Changes to a nanobody against a bacterial DUF6891 protein

The target was a bacterial DUF6891 domain-containing protein.

Target sequence: MSLSVDTLGEIRALVRGGFDERDDIIEILCEEMYEPGELDEQAVEQAVDAAFSELEREKRQWPAVTDCDRLEQAFLALNKRGVIALHNAGYTQDDGYADVQEVFSEHPEQDSVSGYCFYHGQDLECVVSGGGLYLAFGPMDPVHEETEGPVVGTLIVEELTKAGLDVQWDGTFAHRIFIPDMDWQRR

Starting nanobody sequence: AVQLQASGGGFVQPGGSLRLSCAASGFTDSPYAIGWFRQAPGKEREFVSAIEWVGGYTYYADSVKGRFTISRDNSKNTVYLQMNSLRAEDTATYYCARADPWANRLVGSEDAYDVWGQGTQVTVSS

Predicted starting complex, target first:
């Protein structure tokens, strides 16, 4: 039985997101996103393989330095500057905050950490679909978000801009940092 | 421009049910969420429930979990709040609002919302 358009879209997003391997994607679809036995597993495997083959052909046309490479450069620089910067942190914004707290709790130099930023799985779906990338951020101490948040946000925008990404942000803690024209090409 | 209209309020006895509607006009394809807040006289406005437009993820205040269900009808650009097992403390003016798609806070924060509808009164009394 053929897969629905929605299911095919979910497969494409997981493959192009670049965080999951073939077998993990099949397991996510057949056992987590849907109930066991709900999907035709052979049809899922064939669709996943087709999506990877299509992606591999497209990679030949990608630029030598992609926007995903620029994002990685910025995140590495942020972590060196005391900003916990996480890729694909959970699925929801709540999950992302939880992941930041977990990384912070295990951080060897907690006093050196002034803030955080992340995008989560729903944000990944948005950018894979051409909608740009939203970054949540803040200071590690939530009591001072309105005053310290803009300081952290300024550091993040600085590193994103240095890395060559176009960034939109209003300078306040109220709104996330946004990269509107990001080509999601993750190797 | 997005405009929001809340409706469906009324009088109900404790244990009863109501369904609120939030109709959006001027809607675009941009990502956002619709949330419900309520305000009783003399109290601050508080979060009730929200649903994200993309992905359909739902949020509930602890005080309403298991009793209220938020849903969306894409064909009508309308969000519903089904309120079951109503209690006297649910009495309030209920507002729907659109979350700014760029909000840097959980969708349960009032600061995340930039377009607000007019309220609809819900009164739970014996």
């Amino acid at each position: 039985m053929s897969l629905s358009v929605d299911t095919l879209g979910e497969i494409r997003a997981l493959v192009r997101g670049g965080f999951d391997e073939r077998d993990d994607i099949i397991e996510i679809l057949c056992e987590e996103m849907y109930e066991p036995g709900e999907l035709d597993e052979q049809a899922v495997e064939q669709a996943v393989d087709a999506a990877f083959s299509e992606l591999e052909r497209e990679k030949r046309q990608w630029p030598a330095v992609t926007d995903c490479d620029r994002l990685e450069q910025a995140f590495l620089a942020l972590n060196k500057r005391g900003v916990i910067a996480l890729h694909n942190a959970g699925y929801t914004q709540d999950d992302g905050y939880a992941d930041v707290q977990e990384v912070f709790s295990e951080h060897p130099e907690q006093d050196s950490v002034s803030g955080y930023c992340f995008y989560h799985g729903q944000d990944l779906e948005c950018v894979v679909s051409g909608g740009g990338l939203y970054l949540a951020f803040g200071p590690m101490d939530p009591v001072h978000e309105e005053t310290e948040g803009p300081v952290v946000g300024t550091l993040i925008v600085e590193e994103l801009t240095k890395a060559g990404l176009d960034v939109q942000w209003d300078g306040t803690f109220a709104h996330r940092i946004f990269i509107p024209d990001m080509d999601w090409q993750r190797r | 421009a997005v405009q929001l209209q809340a409706s469906g309020g009324g009088f109900v006895q404790p244990g009863g049910s109501l369904r609120l509607s939030c109709a959006a006009s001027g809607f675009t394809d941009s990502p956002y969420a619709i949330g419900w807040f309520r305000q009783a006289p003399g109290k601050e406005r508080e979060f009730v429930s929200a649903i994200e437009w993309v992905g359909g993820y739902t949020y509930y205040a602890d005080s309403v979990k298991g009793r209220f269900t938020i849903s969306r009808d894409n064909s009508k650009n309308t969000v519903y709040l089904q309120m079951n097992s109503l209690r006297a403390e649910d009495t309030a003016t209920y507002y729907c609002a659109r979350a700014d798609p760029w909000a840097n806070r959980l969708v349960g924060s009032e600061d995340a919302y930039d377009v607000w509808g007019q309220g609809t009164q819900v009164t739970v009394s014996s």

All structures and effects on binding described here came from computer predictions, not from laboratory measurements.

The first candidate carried R105E, reversing a charge in the nanobody's CDR3 (numbering is sequential along each chain). The starting design could not be placed reliably on the target, so R105 had no assignable contacts. Predicted binding stayed about the same. The glutamate version was not placed reliably either, so the comparison said little about charge, and the starting design remained the current lead.

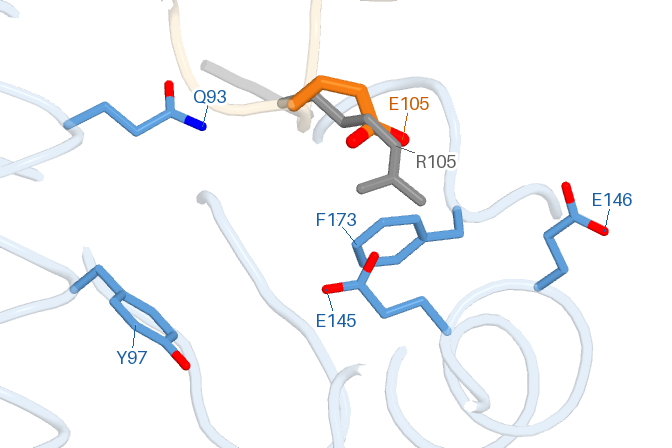
R105E, with the old side chain in gray, the new one in orange, and target residues Q93, Y97, E145, E146 and F173 in blue. Throughout, dashed lines are the polar contacts of just the one model drawn; a bond that most other predictions lack is treated as absent in the text.

In CDR2, E52D shortened an acidic side chain whose contacts were likewise unknown. The modelled interaction got stronger, and this candidate became the current lead. The nanobody now had a defined position, with D52 just grazing target T92 and Q122. Aspartate may have fitted where glutamate was too long, although such light contacts did not fully explain the gain.

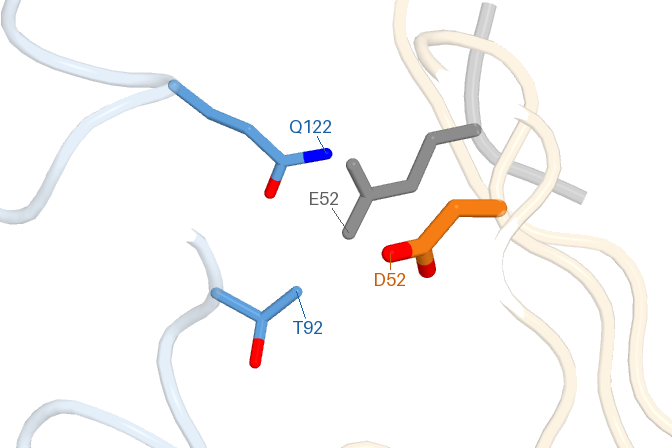
E52D beside target residues T92 and Q122.

N104Q lengthened an amide side chain in CDR3 by one carbon. N104 had hydrogen-bonded to the backbone of target F137 and F173, rested against those residues plus H175 and R176, and shared a backbone-to-backbone hydrogen bond with A174. The candidate was a poorer predicted binder and was dropped. No dependable binding position emerged, perhaps because the longer reach put the amide out of register with the target backbone.

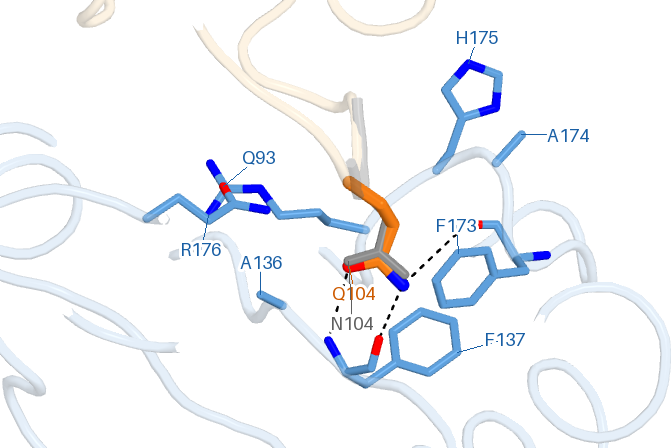
N104Q among target residues F137, F173, A174, H175 and R176.

Next door, A103P replaced an alanine that only brushed target Q93, A174 and R176. Predicted binding was much weaker, so alanine stayed. The complex lost its well-defined arrangement. Proline restricts the backbone and removes its amide hydrogen, which may have distorted the loop between two residues that hydrogen-bonded to the target.

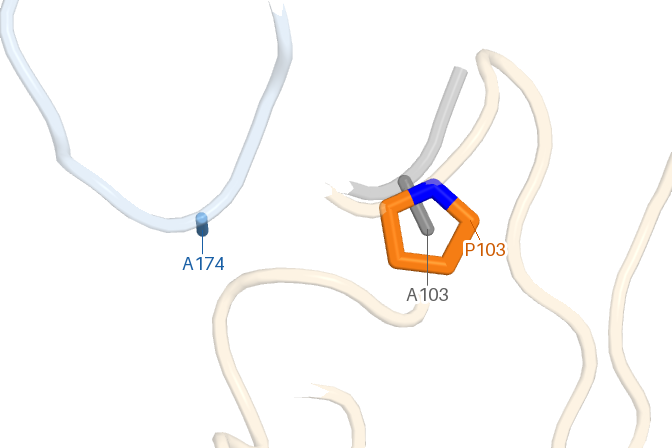
A103P next to target residue A174.

N104T put a short, branched hydroxyl side chain in place of the asparagine bonded to the backbone of target F137 and F173. This change was expected to hurt badly and was not kept. The nanobody's placement became uncertain. Threonine is polar too, but it probably lacked the reach and geometry to reproduce the amide's hydrogen bonds.

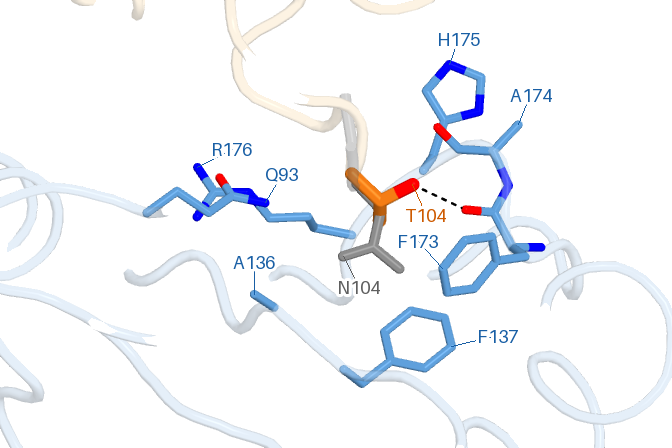
N104T with target residues F137, F173, A174, H175 and R176.

With A103Y, a large aromatic ring replaced the methyl group that lay lightly against target Q93, A174 and R176. The modelled interaction got far weaker, leaving the current lead in place. No trustworthy contacts could be read from the model. There may have been too little room for tyrosine, since a residue with only faint contacts can still occupy a confined space.

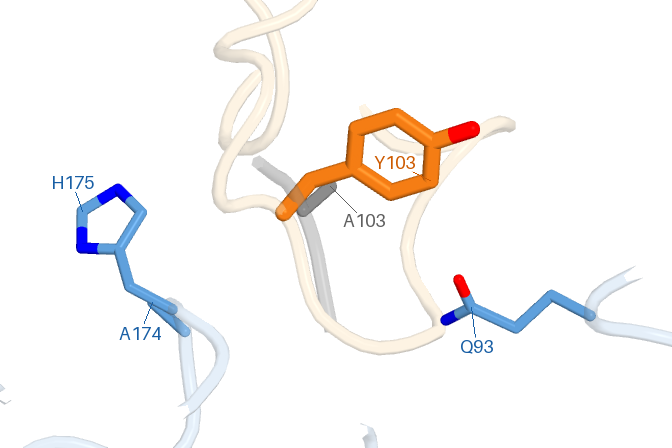
A103Y near target residues Q93, A174 and H175.

D52A removed the CDR2 carboxylate that skimmed target T92 and Q122. Predicted binding was weaker, and aspartate was retained. The alanine version had no settled position on the target. Together with the glutamate result, this suggested that being small was not enough, and that the site favored an acidic group on a short side chain.

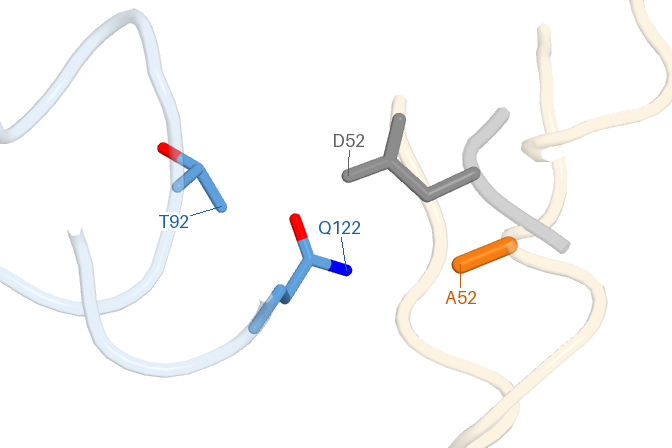
D52A alongside target residues T92 and Q122.

Another candidate, N104W, introduced a bulky indole where asparagine had nestled against target F137, F173, H175 and R176. It was a much poorer predicted binder and was set aside. Its position on the target could not be established. Tryptophan probably could neither fit the same space nor supply the same hydrogen bonds. Glutamine, threonine and tryptophan thus all pointed to a need for asparagine's particular length and chemistry.

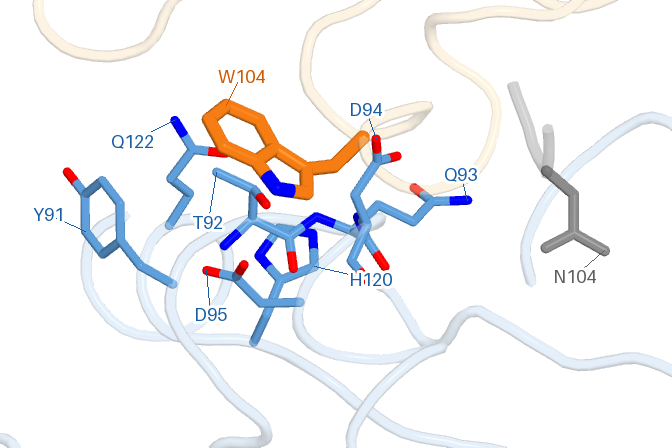
N104W laid onto the earlier design's pose, with target residues Y91, T92, Q93, D94, D95, H120 and Q122.

W102M exchanged a rigid ring system in CDR3 for a flexible hydrophobic chain. W102 had leaned on target Y134 and H175 while its backbone hydrogen-bonded to that of R176. Predicted binding was stronger, and the change joined E52D in the current lead. M102 kept the backbone bond and the Y134 contact, but lay against target F178 instead of H175. Methionine may have adapted more easily to this aromatic surface.

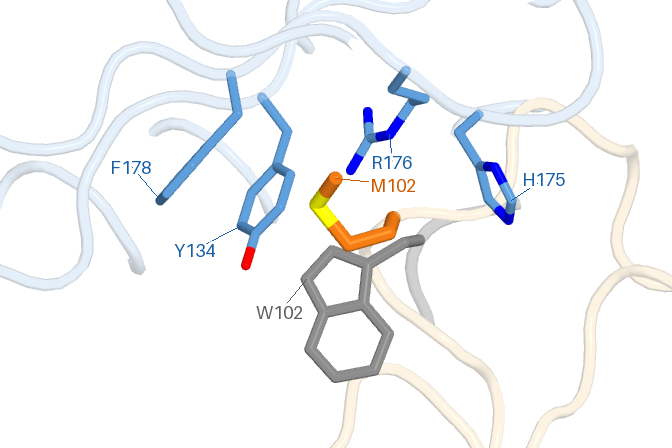
W102M with target residues Y134, H175, R176 and F178.

Back in CDR2, Y57A trimmed a tyrosine that made only marginal contact with target D95. The modelled interaction got weaker, so tyrosine was kept. A57 just reached target T92, and the backbone of nanobody A103 gained a hydrogen bond to target Q93. These contacts did not explain the loss, though the ring may have helped cover the nearby target loop.

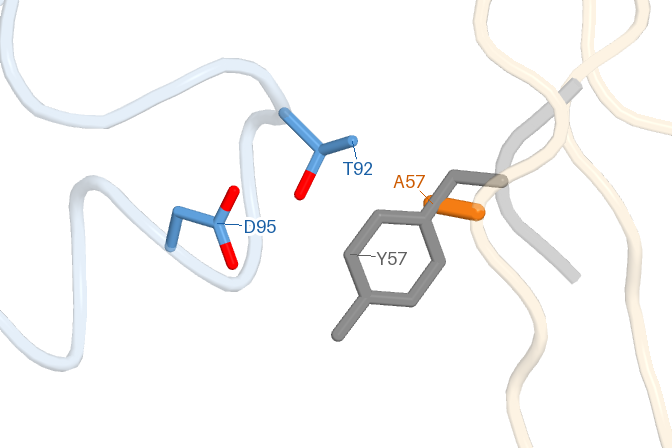
Y57A near target residues T92 and D95.

A33R placed a long, positively charged side chain in CDR1, where alanine had no consistent contact with the target. The result was a far better predicted binder, which became the current lead, carrying A33R + E52D + W102M. R33 itself only grazed target Q122, too little to account for so large a gain. In this design, however, nanobody D52 hydrogen-bonded to Q122, so arginine may have acted indirectly by organizing its neighbors.

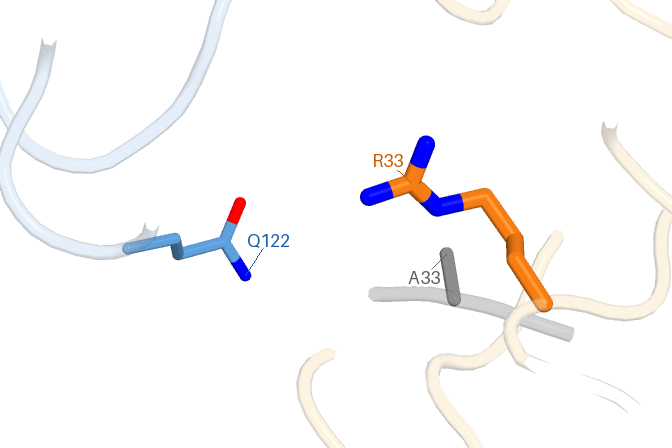
A33R beside target residue Q122.

D52S substituted a neutral hydroxyl for the carboxylate that now hydrogen-bonded to target Q122. Predicted binding was far weaker, and the change was discarded. S52 made only glancing contact with Q122. Over in CDR3, D100 lost its hydrogen bond to target H175, and M102 lost the contact it made with H175 in the current lead. Aspartate, preferred over glutamate, alanine and serine, seemed to help align the wider interface.

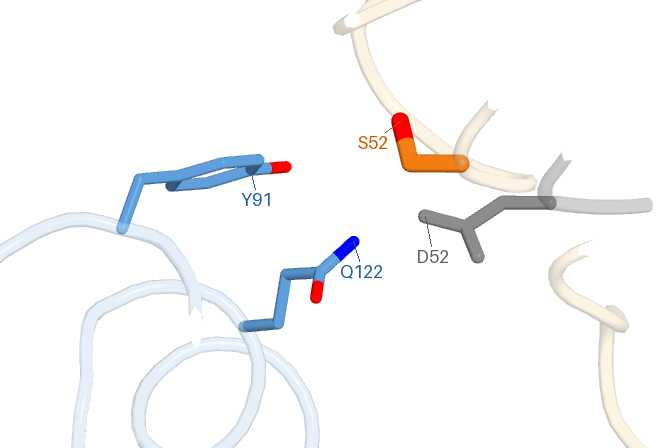
D52S with target residues Y91 and Q122.

Y59T shortened a CDR2 residue whose ring rested on target T92. The change was expected to hurt and was not carried forward. T59 had no lasting contact with the target, most likely because threonine could not span the distance that tyrosine had covered.

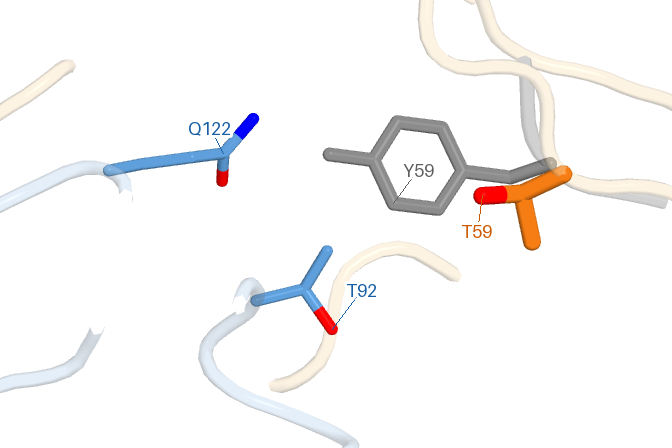
Y59T near target residues T92 and Q122.

R105G removed a CDR3 side chain that, in the current lead, formed a salt bridge with target E146 and lay against F173, while its backbone hydrogen-bonded to Q93. This candidate was a poorer predicted binder, so arginine stayed. G105 made backbone hydrogen bonds to target Q93 and Y97, which apparently did not make up for the missing side-chain contacts. R105E had perhaps made no difference earlier because the starting design had no well-defined interface to disrupt.

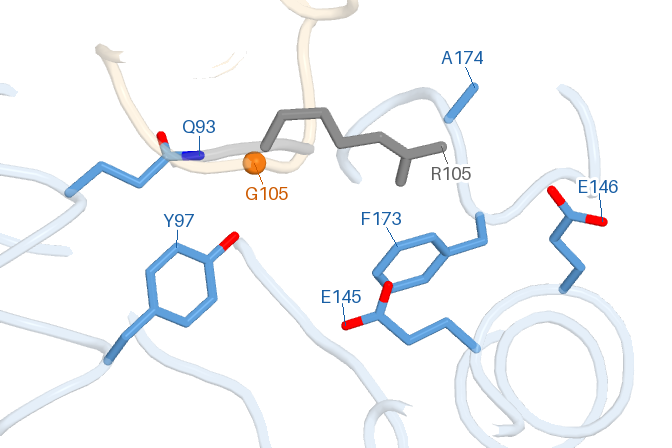
R105G among target residues Q93, Y97, E145, E146, F173 and A174.

L106W enlarged a hydrophobic CDR3 residue that sat against target D94 and Y97. The modelled interaction was essentially unchanged, and the current lead kept leucine. W106 touched the same target residues, and the backbone of nanobody R105 gained a hydrogen bond to target Y97. Leucine probably covered this patch well enough that a larger ring added little.

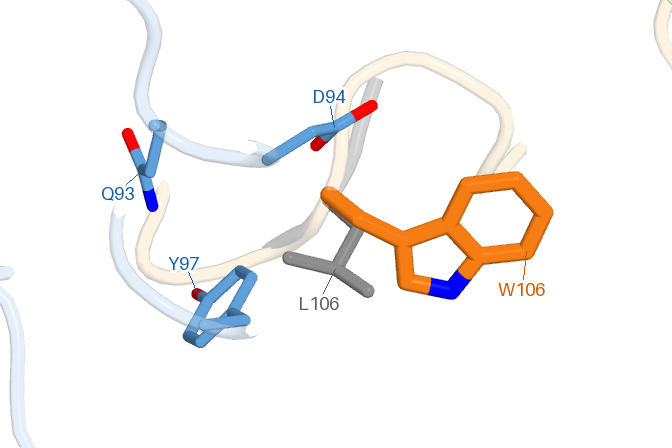
L106W with target residues Q93, D94 and Y97.

The best design overall carried A33R + E52D + W102M. It was a far better predicted binder than the starting nanobody, and its interface was modelled with confidence.

Final nanobody sequence: AVQLQASGGGFVQPGGSLRLSCAASGFTDSPYRIGWFRQAPGKEREFVSAIDWVGGYTYYADSVKGRFTISRDNSKNTVYLQMNSLRAEDTATYYCARADPMANRLVGSEDAYDVWGQGTQVTVSS

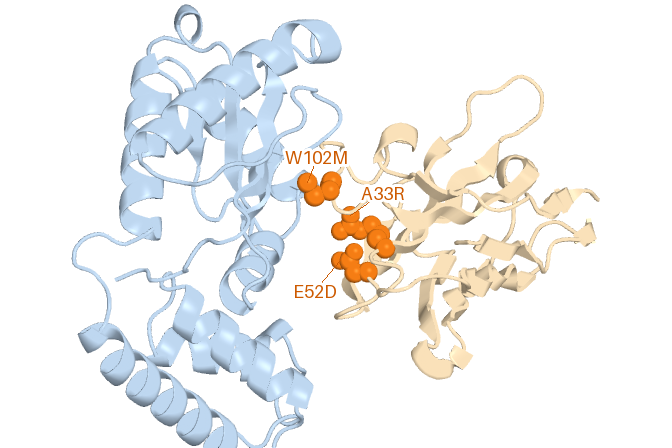
The whole final complex, with the target in pale blue, the nanobody in pale orange, and the side chains of A33R + E52D + W102M as orange spheres.

The predictions favored a binder whose CDR3 fitted closely along the target loop from F173 to R176. Asparagine at nanobody position 104 was central, bonding to the backbone of target F137 and F173. Around it, the backbones of nanobody P101 and M102 bonded to target R176, and nanobody D100 bonded to target H175. Flexible methionine was preferred to tryptophan at 102, against target Y134 and H175, and small alanine was preferred at 103. Arginine at 105 paired with target E146, either leucine or tryptophan at 106 covered target D94 and Y97, and nanobody V107 added packing and a backbone hydrogen bond to D94.

Outside CDR3, the predictions favored a short acidic residue at 52 to bond with target Q122, arginine at 33, and aromatic tyrosines at 57 and 59, both of which finally rested on target T92, with Y57 also against target Y91. The changes to avoid were glutamine, threonine or tryptophan at 104, proline or tyrosine at 103, lengthening or removing the acidic side chain at 52, and cutting back the side chains at 57, 59 or 105.